Interviewer: Which surface of the target does this nanobody cover?

Designer: The target is a putative plasmid stabilization system family toxin from Alphaproteobacteria. The nanobody lies across its N-terminal strand, the neighbouring helices and a strand nearer the C-terminus. All structures and outcomes here are predicted, not measured.

Interviewer: The target sequence is: MRPFVLTRQAETALQEIARWTAETFGPRQARRYGQELIDGCTALADGRALSRPCRRLIDPALPEDLRFARVGRHFIVFIDAPDRITVVDVLHVRADLPRRLAALGDDTP

The starting nanobody, numbered sequentially rather than by an antibody scheme, is: DVQLVESGGGLVQAGGSLRLSCAASGFTFSEYSMYWGRQAPGKGREWVSYISRDGFLTAYASSVKGRFTISRDNAKNTLYLQMNNLKPEDTALYYCAKVRSTKLNPSLSWGQGTQVTVSS

Predicted structure:
């Protein structure tokens, strides 16, 4: 079983989603939906959920190991490595993915 | 400097309980989500649990779900792991961690660890 790790940007995205959901639908729904997103991260790390490659479907300049998967109304964007996944962002399904992910294309060490 | 100091480990019989603490300093604790990990003898480090910065979202490794509870007290800069119904398989050095980097390949800042030994 692989772990997941959230970047600071991914953590901020989850907090912003929780705030918006709480303001719109109340705090119980915000907790429930936030937990659904976290459970999605666990399922992706365990290999129990399908994901798709960003390089092929979004932008060929993106890292080869960058993938995305839909959970609820959001895409979980993550780096898929043998020993862990790293969640780099959580984006609404209506987001302009090519524009929002463009900065990740220059991710050489 | 970031410092994470774990405590509360010890020797306990199977079925018993322990509560681990992780005292944090050198960063704004309430702005970071936190992780527990563990390393059994002869094995790689595995993650155990995650908690969000405000404490409302949690996740657990399947091997500990239902037995372990992560919590935090942001006023005291302290992270906790309540471990119930302990099993010999839980024997490990337990570490707390925070994310060190915001880039695509983040590293984790780990504490020194606290030993938990569960006798059968």
């Amino acid at each position: 079983m692989r772990p997941f790790v959230l970047t600071r940007q991914a953590e901020t995205a989850l907090q912003e989603i929780a705030r918006w959901t709480a303001e719109t639908f109340g705090p119980r729904q915000a907790r429930r939906y936030g937990q659904e997103l976290i459970d999605g991260c666990t399922a992706l790390a365990d290999g129990r959920a399908l994901s798709r490659p960003c390089r092929r479907l979004i932008d060929p300049a993106l890292p080869e190991d960058l993938r995305f998967a839909r959970v609820g109304r959001h895409f979980i964007v993550f780096i898929d490595a043998p020993d862990r996944i790293t969640v780099v962002d959580v984006l609404h399904v209506r987001a302009d993915l090519p524009r929002r992910l463009a900065a990740l294309g220059d991710d050489t060490p | 400097d970031v410092q994470l100091v774990e405590s509360g480990g010890g020797l306990v019989q199977a079925g018993g309980s322990l509560r681990l603490s992780c005292a944090a300093s050198g960063f704004t604790f309430s702005e970071y989500s936190m992780y527990w990990g563990r390393q059994a003898p002869g094995k790689g480090r595995e993650w155990v649990s995650y908690i969000s910065r405000d404490g409302f979202l949690t996740a657990y490794a399947s091997s500990v779900k239902g037995r372990f509870t992560i919590s935090r007290d942001n006023a005291k800069n302290t992270l906790y792991l309540q471990m119930n119904n302990l099993k010999p398989e839980d024997t490990a050095l337990y570490y707390c961690a925070k994310v060190r980097s915001t880039k695509l390949n983040p590293s984790l800042s780990w504490g020194q660890g606290t030993q938990v030994t569960v006798s059968s």

Each trial is compared with the reference, the best design so far. What does E31D+L104R do?

Designer: In the binder, Glu31 of CDR1 grazes target Arg8, and Leu104 of CDR3 rests on the target's Val88, Leu104 and Asp107. Predicted affinity holds about level, so the reference stays. Asp31's backbone hydrogen-bonds to Arg8, while Arg104 contacts Asp107 and bonds to its backbone. Polar gains may offset the lost hydrophobic contact.

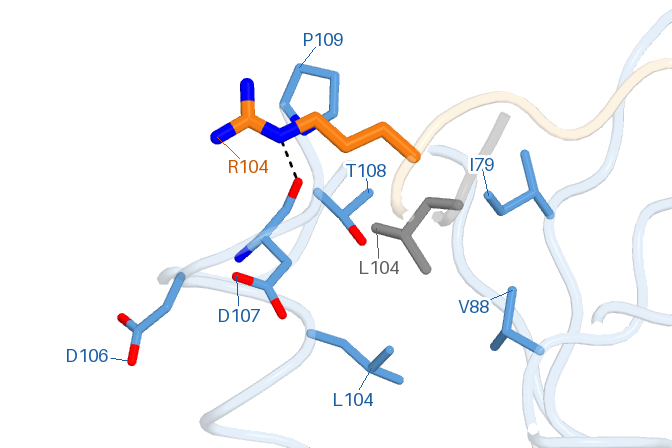
L104R near target Val88, Leu104 and Asp107, with the old side chain gray, the new one orange and target residues blue. Each close-up shows one of several predicted models, with close polar atoms joined by dashes; the text counts only contacts that most of the models share.

Interviewer: What about Y32L?

Designer: Binder Tyr32 only brushes target Arg8. The predicted effect is neutral, and the edit is left out. Leucine brushes Arg8 too, which suggests that this position contributes little in this design.

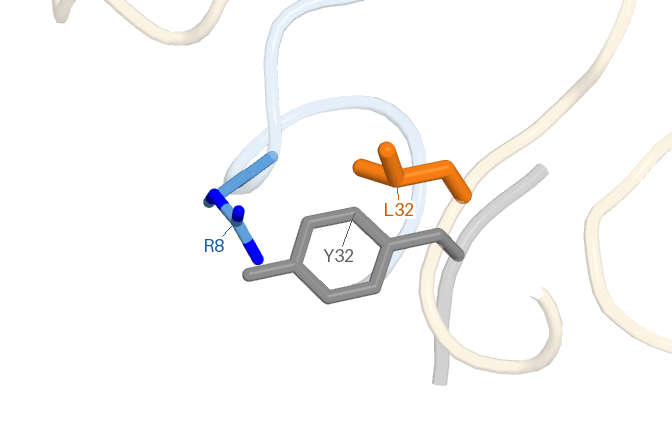
Y32L beside target Arg8.

Interviewer: And Y35K?

Designer: Tyr35, in CDR1, lies against target Val5 and hydrogen-bonds to the backbone of target Leu6. Predicted affinity falls sharply, so tyrosine stays. The model cannot place this variant reliably. Lysine probably lacks the flat surface to cover the strand, and its charge would be costly to bury.

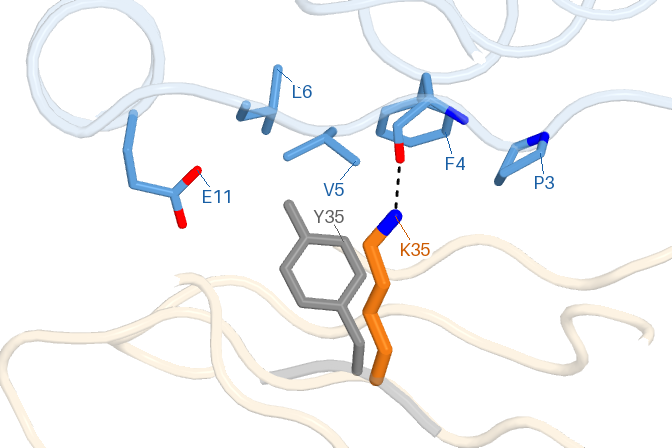
Y35K with target Phe4, Val5 and Leu6.

Interviewer: How does Y35W+A59I fare?

Designer: It replaces the same tyrosine along with Ala59 of CDR2, which touches target Phe4. The variant is far less likely to bind, by the model, and is dropped. No dependable arrangement emerges. Either larger side chain could crowd the strand, but their effects cannot be separated.

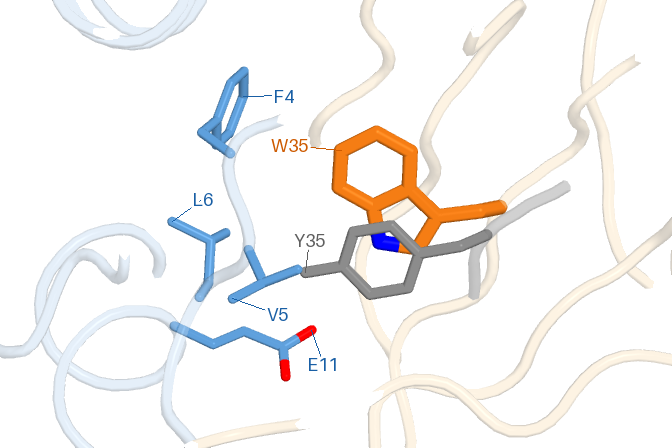
Y35W with target Phe4, Val5 and Leu6.

Interviewer: What happens with L104K+P106H?

Designer: Binder Leu104 sits on target Val88, Leu104 and Asp107. Pro106, also in CDR3, covers target Val5, Thr7 and Thr86, with a backbone hydrogen bond to Arg84. Expected affinity hardly moves, and neither edit is kept. Lys104 finds no lasting partner, while His106 retains all of proline's partners except Val5. The lost contacts seem dispensable here, or are offset by a new backbone bond from binder Ser33 to target Glu11.

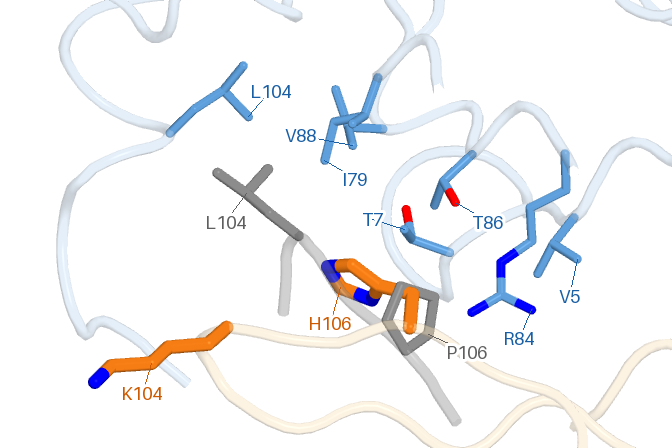
L104K+P106H near target Thr7, Arg84, Thr86 and Val88.

Interviewer: What of Y50P+R53Q, in CDR2?

Designer: Tyr50 fits against the target's hydrophobic Phe4, Leu6 and Ile38. Arg53 forms a salt bridge with target Glu11 and touches Gln15, though it lies near the like-charged Arg8. The predicted effect is strongly negative, so both residues stay. The model settles on no trustworthy complex. Proline removes the aromatic ring and may distort the binder's strand, while glutamine cannot form the salt bridge; either could matter.

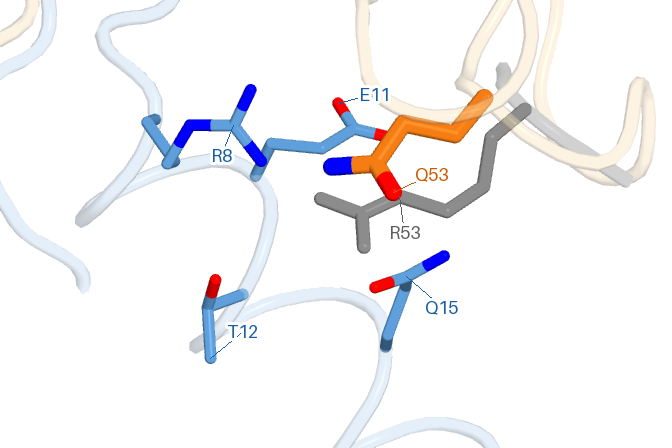
R53Q among target Arg8, Glu11 and Gln15.

Interviewer: And F56Y?

Designer: Phe56 of CDR2 leans on target Arg31 and bonds to it through the backbone. Predicted affinity is essentially unchanged, and phenylalanine remains. Tyrosine still leans on Arg31, without that bond, and binder Leu57 picks up target Gln35. The added hydroxyl appears to offer little.

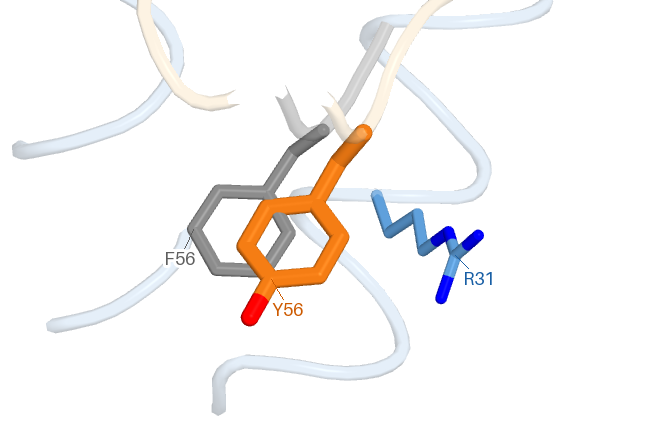
F56Y beside target Arg31.

Interviewer: What does Y35V do?

Designer: It removes the binder tyrosine that meets target Val5 and the Leu6 backbone. The edit is expected to reduce affinity and is discarded. Valine makes no persistent contact, and binder Tyr50 loses target Phe4 and Ile38 while gaining a bond to Glu11. Hydrophobicity alone seems insufficient without tyrosine's reach and hydroxyl.

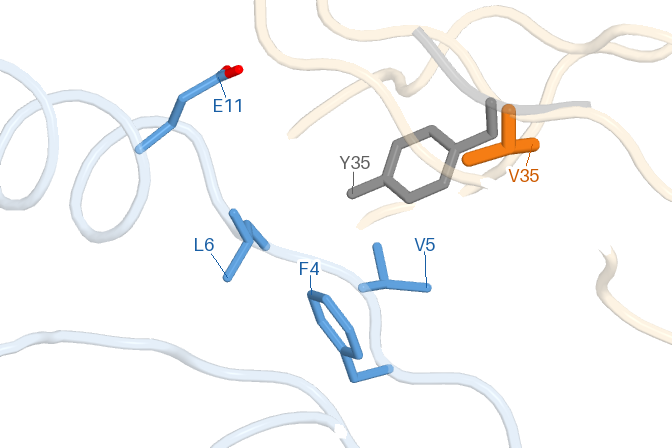
Y35V with target Phe4, Val5, Leu6 and Glu11.

Interviewer: How about L108P?

Designer: Leu108, in CDR3, rests against target Val5. The modelled interface deteriorates, so leucine stays. Proline merely skims target Arg84, and binder Tyr35 also loses its contact with Val5. Leucine probably helps tyrosine shield that valine from water.

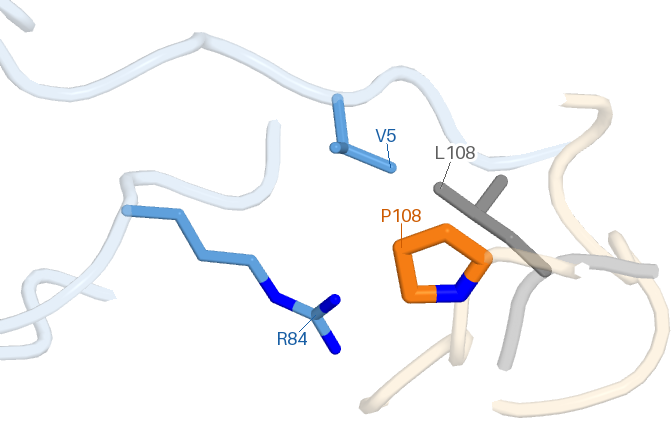
L108P with target Val5 and Arg84.

Interviewer: And P106A?

Designer: Binder Pro106 covers target Val5, Thr7 and Thr86 and bonds to Arg84. Predicted affinity rises, and this variant becomes the reference. Alanine keeps Val5, Thr7 and the backbone bond. Binder Ser101 now touches Thr7 and bonds to the target's Arg8 backbone, while binder Arg53 settles against Glu11. A small residue free of proline's ring may let CDR3 seat itself more closely.

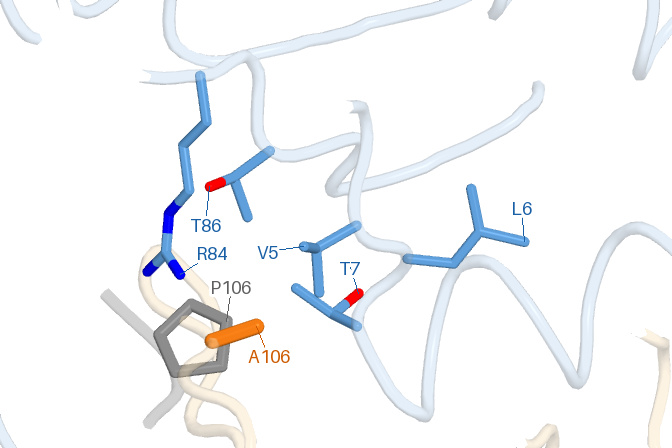
P106A near target Val5, Thr7, Arg84 and Thr86.

Interviewer: What comes of S33A+L104R?

Designer: Ser33 of CDR1 hydrogen-bonds to target Glu11, and binder Leu104 now touches just the target's Leu104. The modelled interface improves, and both edits carry forward. Ala33 only grazes Glu11. Arg104 lies along target Pro63 and Leu104, bonding to the latter's backbone. Binder Tyr32 and Arg53 gain bonds to target Arg8, and binder Phe56 reaches target Ala18. Alanine may let nearby loops settle, but L104R's earlier neutral result came with another partner and background, so neither edit earns sole credit.

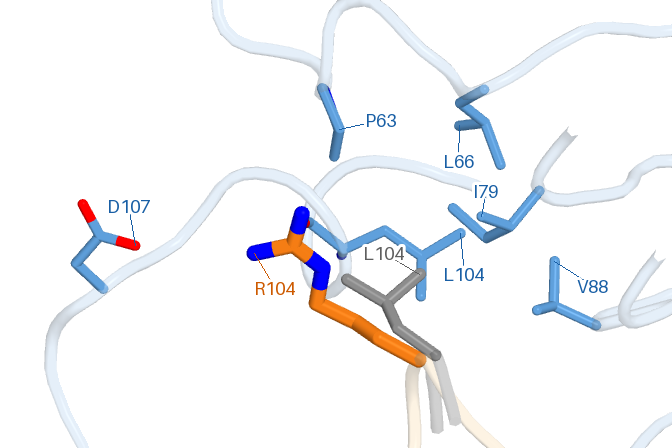
L104R near target Pro63, Leu104 and Asp107.

Interviewer: What about Y50R+F56K?

Designer: Binder Tyr50 covers target Phe4, Leu6 and Ile38 and bonds to Glu11, while binder Phe56 meets target Ala18, Ala30 and Arg31. Predicted affinity drops steeply, and the reference stands. Neither new residue holds a contact, and the binder shifts position. Positive charges probably suit these largely nonpolar patches poorly, especially beside Arg31.

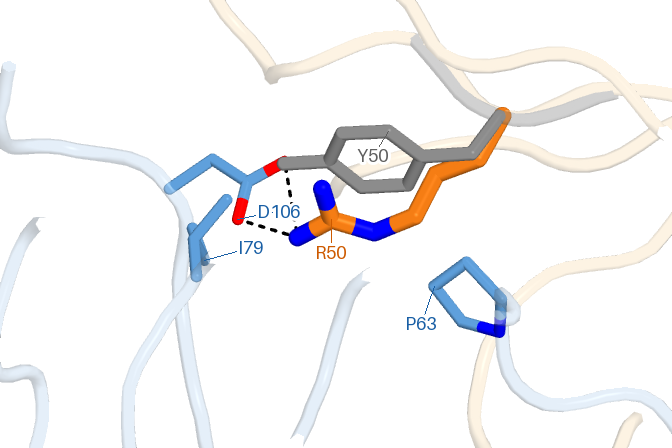
Y50R with target Pro63, Ile79 and Asp106, the old binder superimposed on the new pose.

Interviewer: And S52I+L57F?

Designer: In CDR2, Ser52 lightly touches target Glu11, and Leu57 nestles among target Leu14, Gly34 and Ile38. The pair is expected to reduce affinity greatly and is dropped. Ile52 reaches target Gln15, and Phe57 trades Ile38 for Ala18. Binder Tyr35 loses its bond to target Leu6, and Tyr50 loses target Glu11 and Ile38. The added bulk may lever both tyrosines out of place.

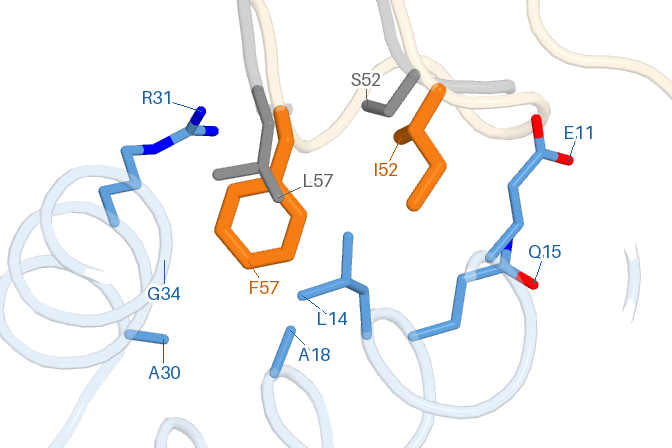
S52I+L57F near target Leu14, Gln15, Ala18 and Gly34.

Interviewer: How does Y32L+L57I fare?

Designer: Binder Tyr32 now lies against target Arg8 and hydrogen-bonds to it, while Leu57 occupies the same hollow between helices. The predicted effect is negative, so neither edit is kept. Leu32 only skims target Glu11, and Ile57 gives up target Leu14 for Arg31 and Gln35. Isoleucine's branching near the backbone may fit less well. Y32L alone was neutral, but before Tyr32 had that bond, so the cause remains uncertain.

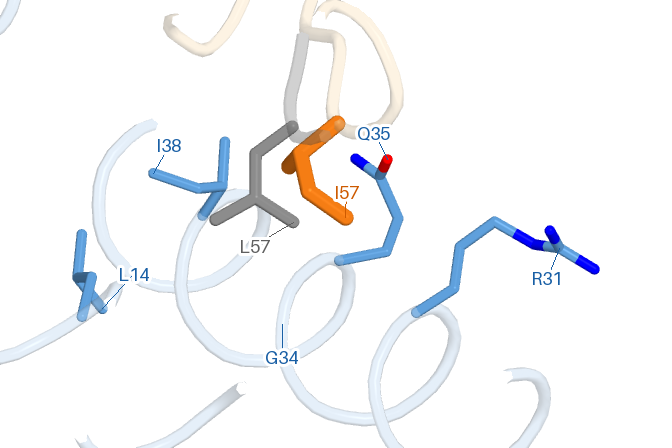
L57I among target Leu14, Arg31, Gly34, Gln35 and Ile38.

Interviewer: What happens with N105L+A106F?

Designer: In CDR3, Asn105 brushes target Thr7, Arg84 and Thr86, while Ala106 touches Thr7 and bonds to Arg84. By the model, this variant is much less likely to bind, and it is set aside. Leu105 has no stable partner. Phe106 keeps alanine's contacts and adds Thr86, but binder Ser101 loses its hold on target Thr7 and Arg8. Together the edits may displace that stretch of the loop.

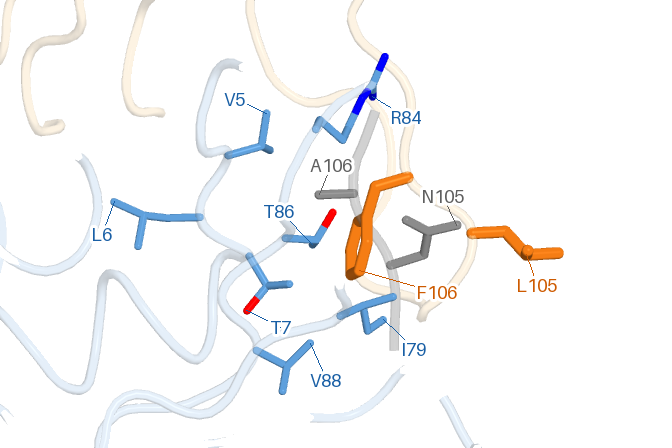
N105L+A106F near target Thr7, Arg84 and Thr86.

Interviewer: And Y32P+S101Y?

Designer: Binder Tyr32 engages target Arg8. Ser101, in CDR3, touches target Thr7 and Arg8 and bonds to the Arg8 backbone. The pair is expected to enhance affinity and joins the reference. Pro32 makes no lasting contact, whereas Tyr101 spreads across Thr7, Arg8 and Glu11. Binder Tyr35 leaves target Val5 and Leu6 to bond with the Phe4 backbone, and framework Trp47 exchanges target Phe4 for Thr42. The new ring may more than replace the old one, though proline could also help by shaping CDR1.

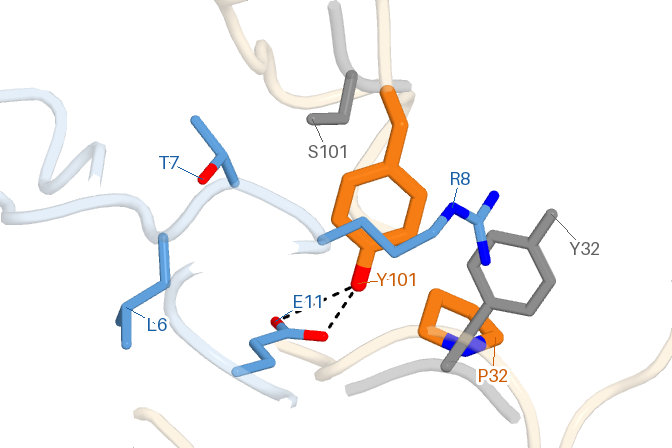
Y32P+S101Y with target Thr7, Arg8 and Glu11.

Interviewer: What does A33E do?

Designer: Binder Ala33 makes only slight contact with target Glu11. Predicted affinity falls, so alanine stays. The new glutamate presses against Glu11, and binder Tyr50, Arg53 and Phe56 lose contacts with target Leu6, Thr12 and Ala18, respectively. Repulsion between the carboxylates is the likely cause.

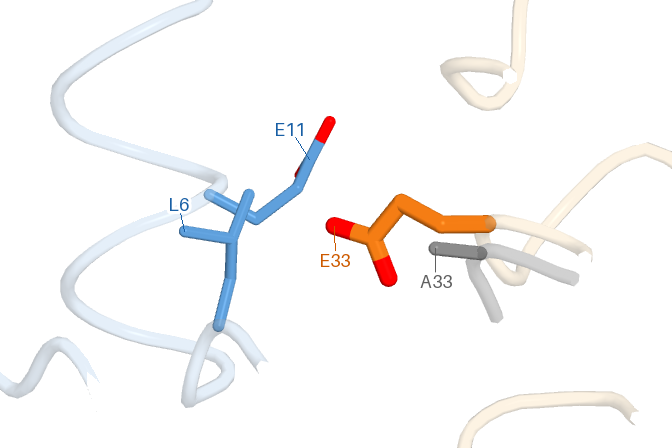
A33E beside target Leu6 and Glu11.

Interviewer: What about T58S+Y101W?

Designer: Thr58 of CDR2 bonds through its backbone to target Gln35, and binder Tyr101 covers target Thr7, Arg8 and Glu11. The modelled interface deteriorates, and both edits are dropped. Ser58 keeps the bond. Trp101 keeps tyrosine's partners and adds a bond to the target's Leu6 backbone, but binder Arg53 loses target Glu11 and Thr12. The larger ring may disturb Arg53, although serine's share is unknown.

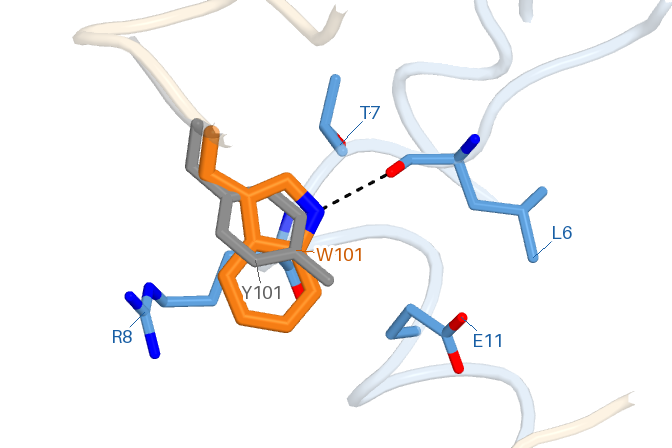
Y101W with target Leu6, Thr7, Arg8 and Glu11.

Interviewer: Which design ranks highest overall?

Designer: The one carrying Y32P+S33A+S101Y+L104R+P106A. By the model, it is far more likely to bind than the start, and its interface is predicted with confidence.

Its sequence is: DVQLVESGGGLVQAGGSLRLSCAASGFTFSEPAMYWGRQAPGKGREWVSYISRDGFLTAYASSVKGRFTISRDNAKNTLYLQMNNLKPEDTALYYCAKVRYTKRNASLSWGQGTQVTVSS

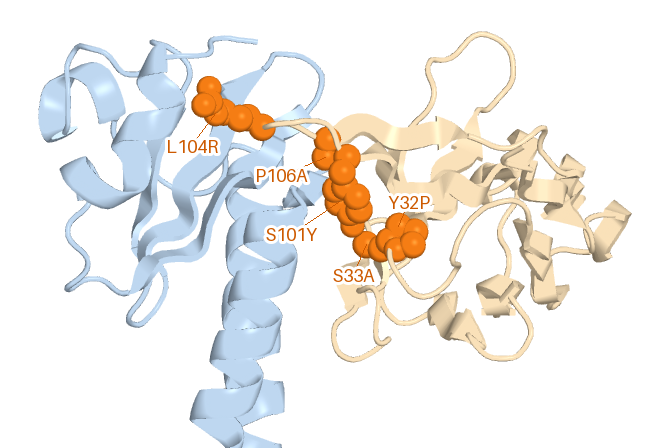
The whole final complex, with the target pale blue, the binder pale orange and side chains that differ from the start as orange spheres.

Interviewer: So what does this target want from a binder?

Designer: The predictions favor aromatic and aliphatic cover for its N-terminal strand: binder Tyr35 bonding to the backbone, Trp47 on target Pro3, Tyr50 on target Phe4, Leu6 and nearby Ile38, and Leu108 on target Val5. Against the helices, they favor an aromatic ring at binder position 56 and leucine at 57, with Arg53 and Asp54 supplying hydrogen bonds.

In CDR3, they favor alanine at 106, whose backbone bonds to target Arg84. Tyrosine at 101 and arginine at 104, which ends up in a salt bridge with target Asp107, are supported only as parts of paired edits, as are Pro32 and Ala33 in CDR1.

The predictions argue against replacing binder Tyr35, putting proline at 108, or placing an acid at 33 opposite target Glu11. Paired edits also warn against positive charges at 50 and 56, and extra hydrophobic bulk at 52 and 57 or at 105 and 106. A larger side chain seems worthwhile only if its neighbours can keep a hold on the target.